# Minibinder mutations against Bordetella GreAB

The target is the transcription elongation factor GreAB from Bordetella.

Target sequence: MSASHTERIFSELDRVRIERLAARFPTPDGLPHAVLEGFDEGDFLMPSDIPSDVVTVNSRLLVRDQDGAEREITICYPSEADAPKGFISVLSPVGGHLLGHRVGATVSWVDASGTPATLHIEALLFQPEASGELAL

Starting binder: SRTDEEKEEDIEEYAEGIKELYELLKDDPEYKKLMEKAIKKAKKDVKNAKSLKQIFFVFEKLYYLFLERYLMYEKEQ

Co-folded model of the target and the binder:
């Protein structure tokens, strides 16, 4: 039995949709969206096969930053983004680095200013794939 | 303009896909109810839209909602 697991898991449906959106809305500097770089290192499953602890688009999660501050965020598609309300686009750096990780993961990256960013995924409060509910 | 024409072509492609997915699912009463509720909301959002970009996202969202339901339906069969 292999002891290794892929660190990131993505919905095939989310992947197809994200790739089309990313192609239509490129980054201002021409660099790849963070989420697309994550796709190179992950596995793709049909929505019904996604483990219930994986962050997917339209998931609501509790995160903790390196200062210990907790907040709820929802990873969403761009049309519903509203950062003050905690709705974070999957095409953003934060959304793109969180997608596909599991509850308990600590995710780190370097932001555009060169400053380290770290978030810990404390809980997955809602996952559409597990609930079977429409994403509205 | 040609830019507006390109945006309208994107919307038409999603609309065509939405119709195809509706036809595939409409005979299941539970899926039909869900789809018709989503179409009603989409029509309201189009009426309230203030740009072609907003209209694009209405159709794009509806298309992927229907595609997701089709994939779930197909798995259940």
């Amino acid at each position: 039995m292999s002891a290794s697991h892929t660190e990131r898991i993505f919905s095939e449906l989310d992947r197809v949709r994200i790739e089309r959106l990313a192609a239509r809305f490129p980054t201002p500097d021409g660099l790849p969206h963070a989420v697309l770089e994550g796709f190179d290192e992950g596995d793709f499953l049909m929505p019904s096969d996604i483990p219930s602890d994986v962050v997917t688009v339209n998931s609501r999660l509790l995160v903790r930053d390196q200062d210990g501050a907790e907040r709820e965020i929802t990873i969403c598609y761009p049309s519903e983004a509203d950062a003050p309300k905690g709705f974070i686009s999957v095409l953003s750096p934060v959304g793109g680095h969180l997608l596909g990780h599991r509850v308990g993961a600590t995710v780190s990256w370097v932001d555009a200013s060169g400053t380290p960013a770290t978030l810990h995924i404390e809980a997955l409060l809602f996952q559409p794939e597990a609930s079977g509910e429409l994403a509205l | 303009s040609r830019t507006d024409e390109e945006k309208e072509e994107d919307i038409e492609e999603y609309a065509e896909g939405i119709k195809e997915l509706y036809e595939l699912l409409k005979d299941d009463p539970e899926y039909k109810k869900l789809m018709e509720k989503a179409i009603k909301k989409a029509k309201k959002d189009v009426k309230n839209a203030k740009s072609l970009k907003q209209i694009f996202f209405v159709f794009e969202k509806l298309y992927y909602l229907f595609l997701e339901r089709y994939l779930m339906y197909e798995k259940e069969q």

Every structure and outcome here is a computational prediction, not a laboratory measurement.

## Round 1: E60D/Y64P/L67Y

Problem: On binder helix 3, E60 salt-bridges target R17 and touches L21, Y64 contacts target L13 and R17, and L67 meets L13. What verdict would you give E60D/Y64P/L67Y against the starting binder, our reference until bettered?

Solution: Very unfavourable; predicted binding drops sharply, leaving no reliable pose. Proline may disrupt the helix, though its effect is not isolated.

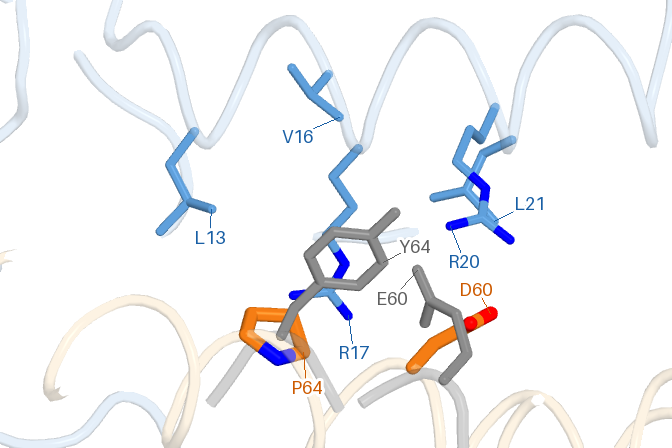
Y64P and E60D overlaid on the reference pose, with old side chains gray, new ones orange, and target L13, R17 and L21 blue. Each close-up shows one of several predicted models, with close polar atoms joined by dashes; the discussion ignores those that don't recur across predictions.

## Round 2: F57T/K61Y

Problem: Binder F57 rests against target F25 and S79, while K61 pairs with target E80 and hydrogen-bonds to the L136 backbone. Does F57T/K61Y lose affinity?

Solution: Yes, much predicted affinity is lost, and placement becomes uncertain. Removing aromatic packing, a charge pair or both could explain it.

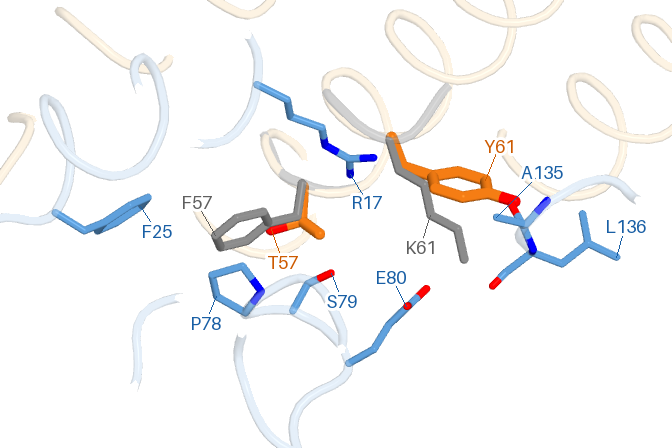
F57T/K61Y overlaid on the reference pose, near target F25, S79 and E80.

## Round 3: L65Q/E68A/R69L

Problem: Binder L65 and R69 touch target L134, R69 hydrogen-bonds to the target's E133 backbone, and E68 meets target L13. True or false: L65Q/E68A/R69L binds less well than the reference.

Solution: True, predicted binding is far weaker. Without a dependable pose, contacts cannot apportion the blame.

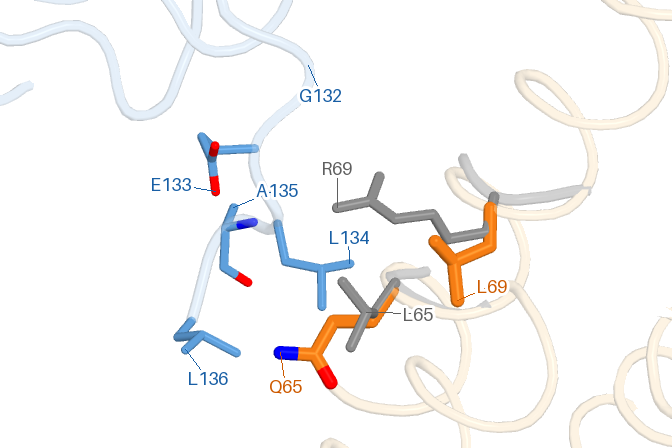
L65Q and R69L overlaid on the reference pose, beside target G132 through L136.

## Round 4: L34I/R69T

Problem: Binder L34, on helix 2, joins R69 against target L134. Assess whether L34I/R69T damages binding.

Solution: It does; modelled binding suffers badly, and no convincing pose emerges. Both replacements branch near the backbone, which may suit these helices poorly.

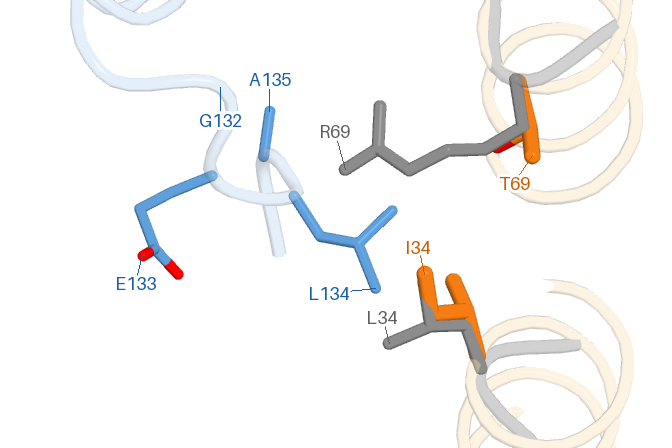
L34I/R69T overlaid on the reference pose, near target E133 and L134.

## Round 5: E68A

Problem: Binder E68 lies against target L13. Describe how E68A alone binds compared with the reference.

Solution: It is predicted to bind far more weakly, with no trustworthy pose. Alanine may be too short to reach L13.

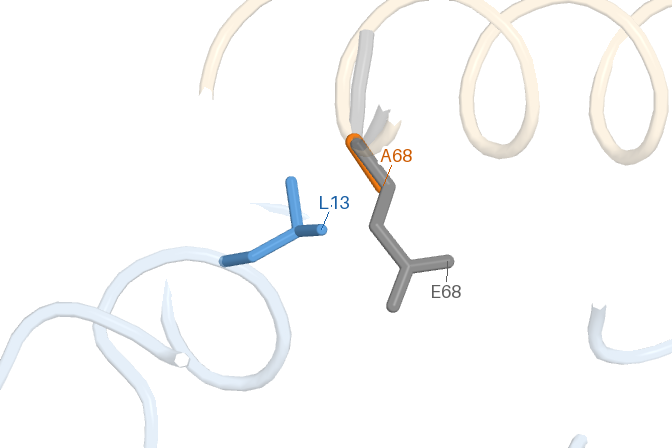
E68A overlaid on the reference pose, beside target L13.

## Round 6: E60D

Problem: Binder E60 reaches target R17 and L21. Would E60D, which keeps the charge, hold the target more firmly?

Solution: No, less firmly in the prediction, and the pose is uncertain. Being one carbon shorter, aspartate probably makes the salt bridge less easily.

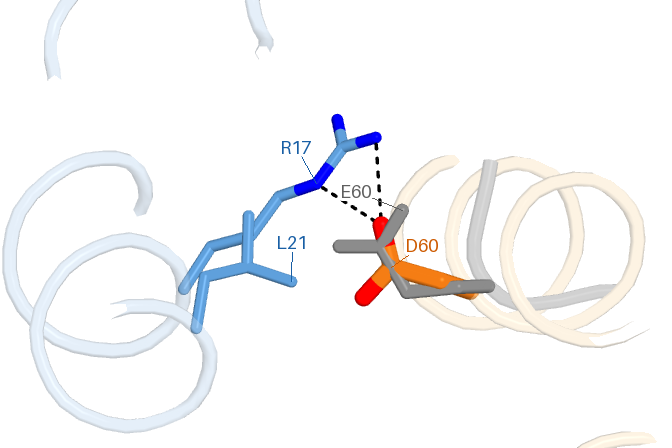
E60D with target R17 and L21.

## Round 7: F57T/Y64M/R69Y

Problem: Binder F57 contacts target F25 and S79, Y64 contacts L13 and R17, and R69 contacts E133 and L134. What is your verdict on F57T/Y64M/R69Y?

Solution: Very unfavourable; computed binding falls steeply, without a credible pose. Both variants containing F57T fare badly, but neither isolates it.

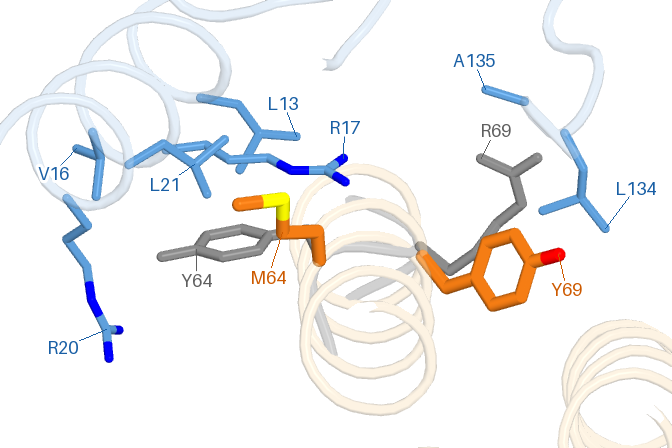
Y64M and R69Y overlaid on the reference pose, near target L13, R17 and L134.

## Round 8: R2M/F56Y/L65Q

Problem: Binder R2, in a loop, has no stable target contact; F56 touches target L21, R24 and F25, and L65 touches L134. Does R2M/F56Y/L65Q lose affinity?

Solution: No, it gains greatly in predicted affinity and becomes the reference. M2 settles against target R24 and F25, while Y56 keeps only F25. Q65 contacts target A135 and L136, hydrogen-bonding to the latter's backbone, and binder D10 gains a salt bridge to target R20. Methionine's nonpolar packing and glutamine's amide may secure separate patches, but their contributions cannot be separated.

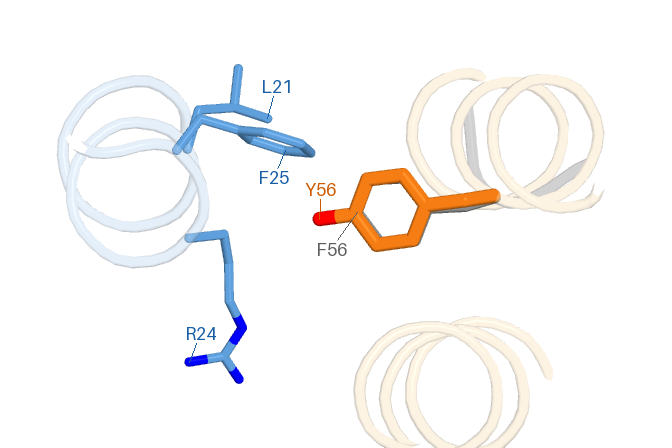
F56Y with target L21, R24 and F25.

## Round 9: E68A

Problem: Binder E68 now touches target L13, L134 and A135, and hydrogen-bonds to the A135 backbone. True or false: with E68A, the binder falls short of the reference.

Solution: False; predicted binding is far better, making this the reference. A68 keeps L134 and A135, and binder R69 gains contact with A135. A small side chain may let the target's tail settle more comfortably. The contrast with round 5 shows how a mutation's effect depends on the surrounding sequence.

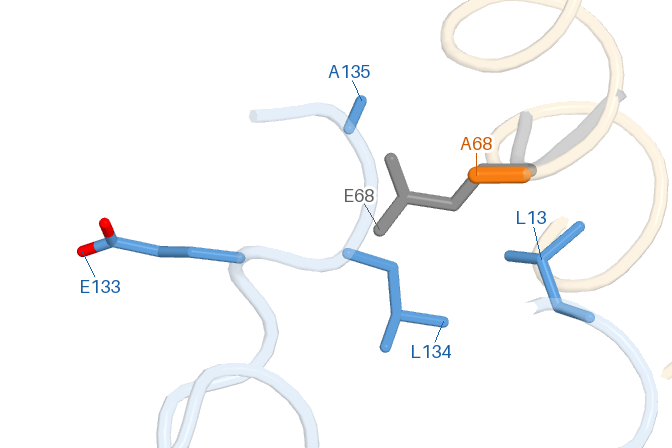
E68A with target L13, L134 and A135.

## Round 10: K53D/K61Q

Problem: On binder helix 3, K53 grazes target F25 and K61 salt-bridges target E80. Assess whether K53D/K61Q harms binding.

Solution: It does; predicted binding suffers severely, and the binder cannot be placed reliably. Losing the charge pair with E80 is a plausible cause, though D53 may contribute.

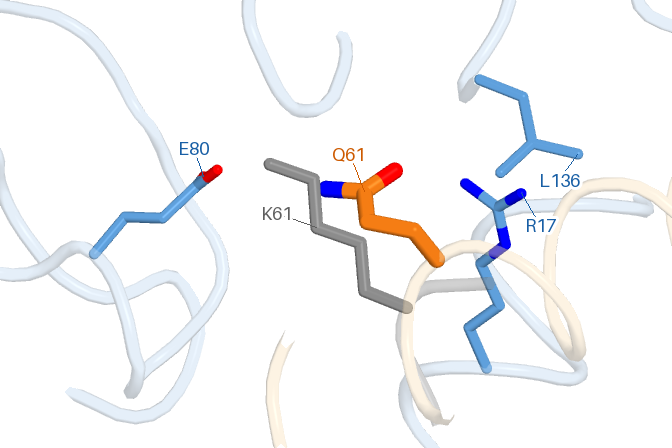
K61Q with target R17, E80 and L136.

## Round 11: F57L

Problem: Binder F57 spans target F25 and S79. Describe how F57L binds relative to the reference.

Solution: Its modelled binding is much weaker. L57 retains S79 but loses F25, suggesting that hydrophobicity is insufficient without the ring's reach and flat face.

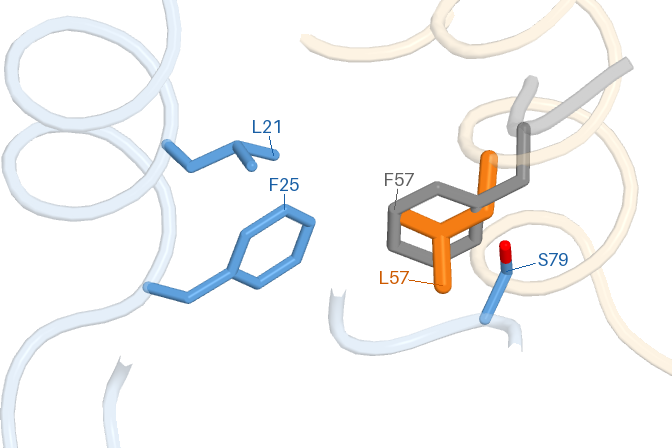
F57L with target L21, F25 and S79.

## Round 12: Y64F/R69L

Problem: Binder Y64 leans on target R17, and R69 on target A135. Would Y64F/R69L grip more firmly?

Solution: Yes, predicted binding is firmer, and this becomes the reference. F64 touches target V16 as well as R17, while L69 keeps A135. Shedding a hydroxyl and a charge may suit these nonpolar contacts, although neither mutation is tested alone.

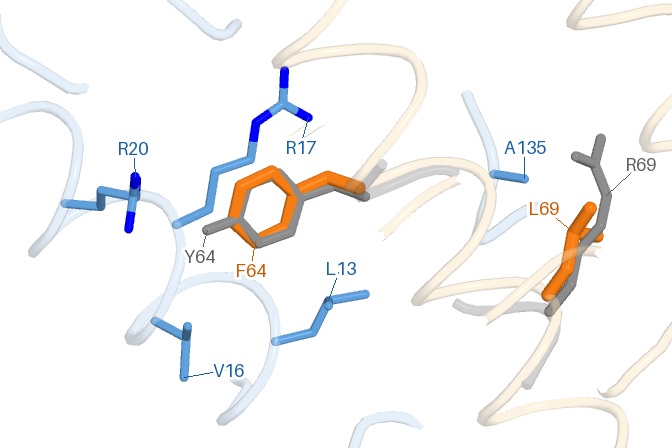
Y64F/R69L with target V16, R17 and A135.

## Round 13: Y56G/F57L

Problem: Binder Y56 and F57 both meet target F25, and F57 also meets S79. What verdict does Y56G/F57L deserve?

Solution: Very unfavourable; predicted binding plunges. G56 makes no lasting contact, and L57 only brushes S79. Binder K53 picks up F25, but M2 loses it, and binder E13 loses its salt bridge to target R20. Removing both rings probably dismantles the packing around F25.

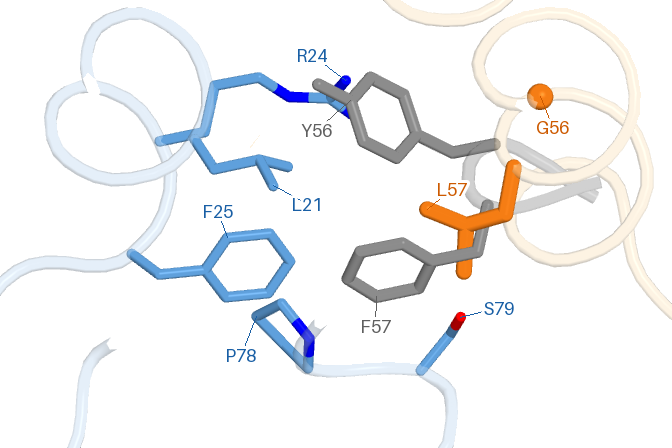
Y56G/F57L with target R24, F25 and S79.

## Round 14: L71G/M72R

Problem: Late in binder helix 3, L71 contacts target L13 and M46, and M72 contacts target L134. Does L71G/M72R lose affinity?

Solution: Yes, computed affinity falls greatly. G71 has no steady partner, and R72 merely skims target G132 and L134. Binder K61 and L69 gain contacts with the target's tail, while Q65 and A68 lose packing there. Stripping away two hydrophobic side chains likely outweighs the gains.

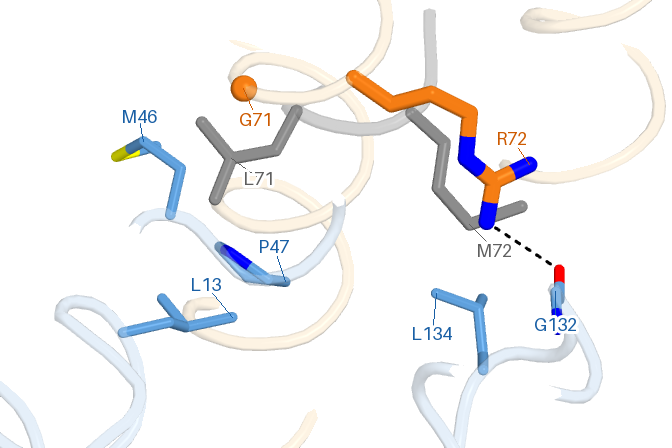
L71G/M72R with target L13, M46 and L134.

## Round 15: L69Y

Problem: Binder L69 sits against target A135. True or false: L69Y no longer binds as well as the reference.

Solution: True, it is predicted to bind less well. Y69 still touches A135, so the contacts do not explain the decline.

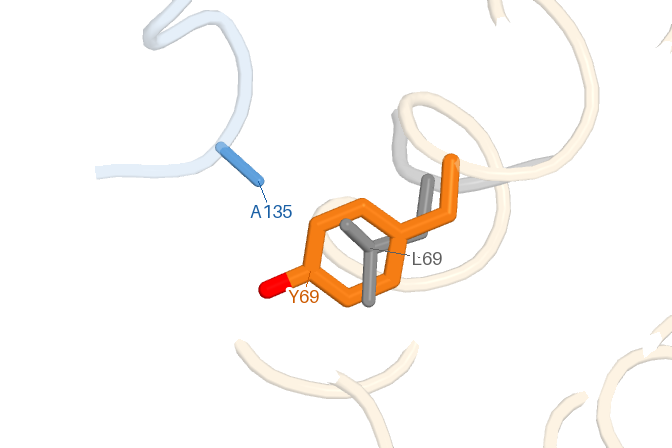
L69Y with target A135.

## Round 16: F57Y/K61R/Q65S

Problem: Binder F57 touches target F25 and S79, K61 pairs with E80, and Q65 hydrogen-bonds to the target's A135 backbone. Assess whether F57Y/K61R/Q65S damages binding.

Solution: It does; predicted binding suffers heavily. Y57 just grazes target R24, R61 and S65 touch target L136, and R61 approaches the positively charged target R17. Binder F64 trades target V16 for R20, D10 loses its R20 salt bridge, and K75 leaves target S48. Charge repulsion and displaced packing may both contribute.

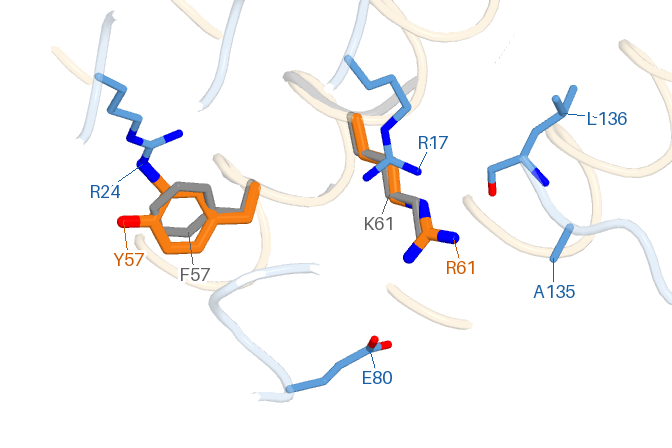
F57Y and K61R near target R17, R24 and E80, with the reference binder overlaid on the new pose.

## Round 17: E60R/F64Y

Problem: Binder E60 pairs with target R17 and touches L21, while F64 contacts V16 and R17. Describe how E60R/F64Y binds compared with the reference.

Solution: Predicted binding is far weaker, with no reliable pose. R60 probably repels target R17, though the restored hydroxyl at position 64 may also matter.

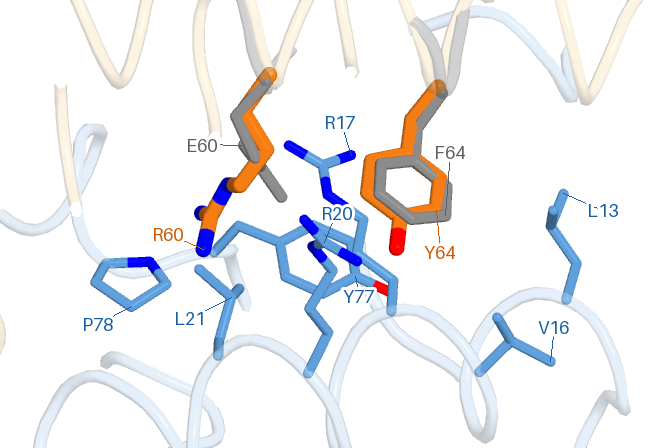
E60R/F64Y overlaid on the reference pose, near target V16, R17 and L21.

## What this target wants from a binder

The best design comes from round 12. It carries R2M/F56Y/Y64F/L65Q/E68A/R69L and is predicted to bind far better than the start, with a confidently modelled interface.

Final binder: SMTDEEKEEDIEEYAEGIKELYELLKDDPEYKKLMEKAIKKAKKDVKNAKSLKQIYFVFEKLYFQFLALYLMYEKEQ

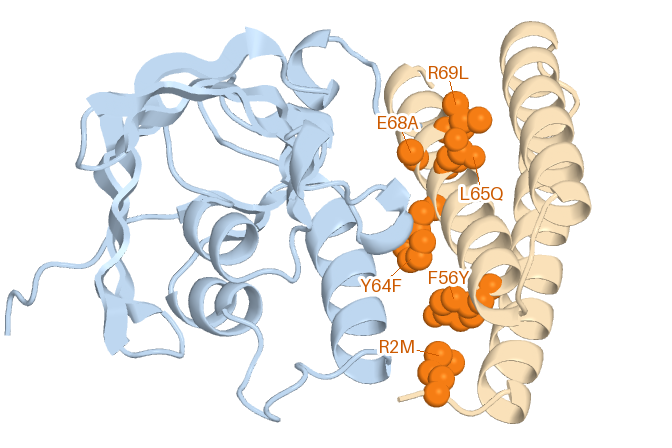
The final complex, with the target pale blue, the binder pale orange and side chains that differ from the start as orange spheres.

The predictions favor an interface carried mainly by binder helix 3. Target F25 is met by binder M2, Y56 and F57, with phenylalanine strongly preferred over leucine at 57. Target R17, R20 and R24 suit acidic partners, namely binder D10, E13 and a full-length glutamate at 60, while target E80 pairs with binder K61.

Nonpolar binder F64, L67 and L71 cover the patch formed by target V16, L13 and M46. Along the target's tail, the favored combination is a hydrogen-bonding glutamine at binder position 65, a small alanine at 68, and hydrophobic L69 and M72. That alanine helps only once R2M/F56Y/L65Q is present.

The predictions disfavor aspartate at 60 and tyrosine in place of leucine at 69. On the less direct evidence of combined mutations, they also argue against positive charge at 60, replacing K61, and putting proline or glycine on the binding face of helix 3.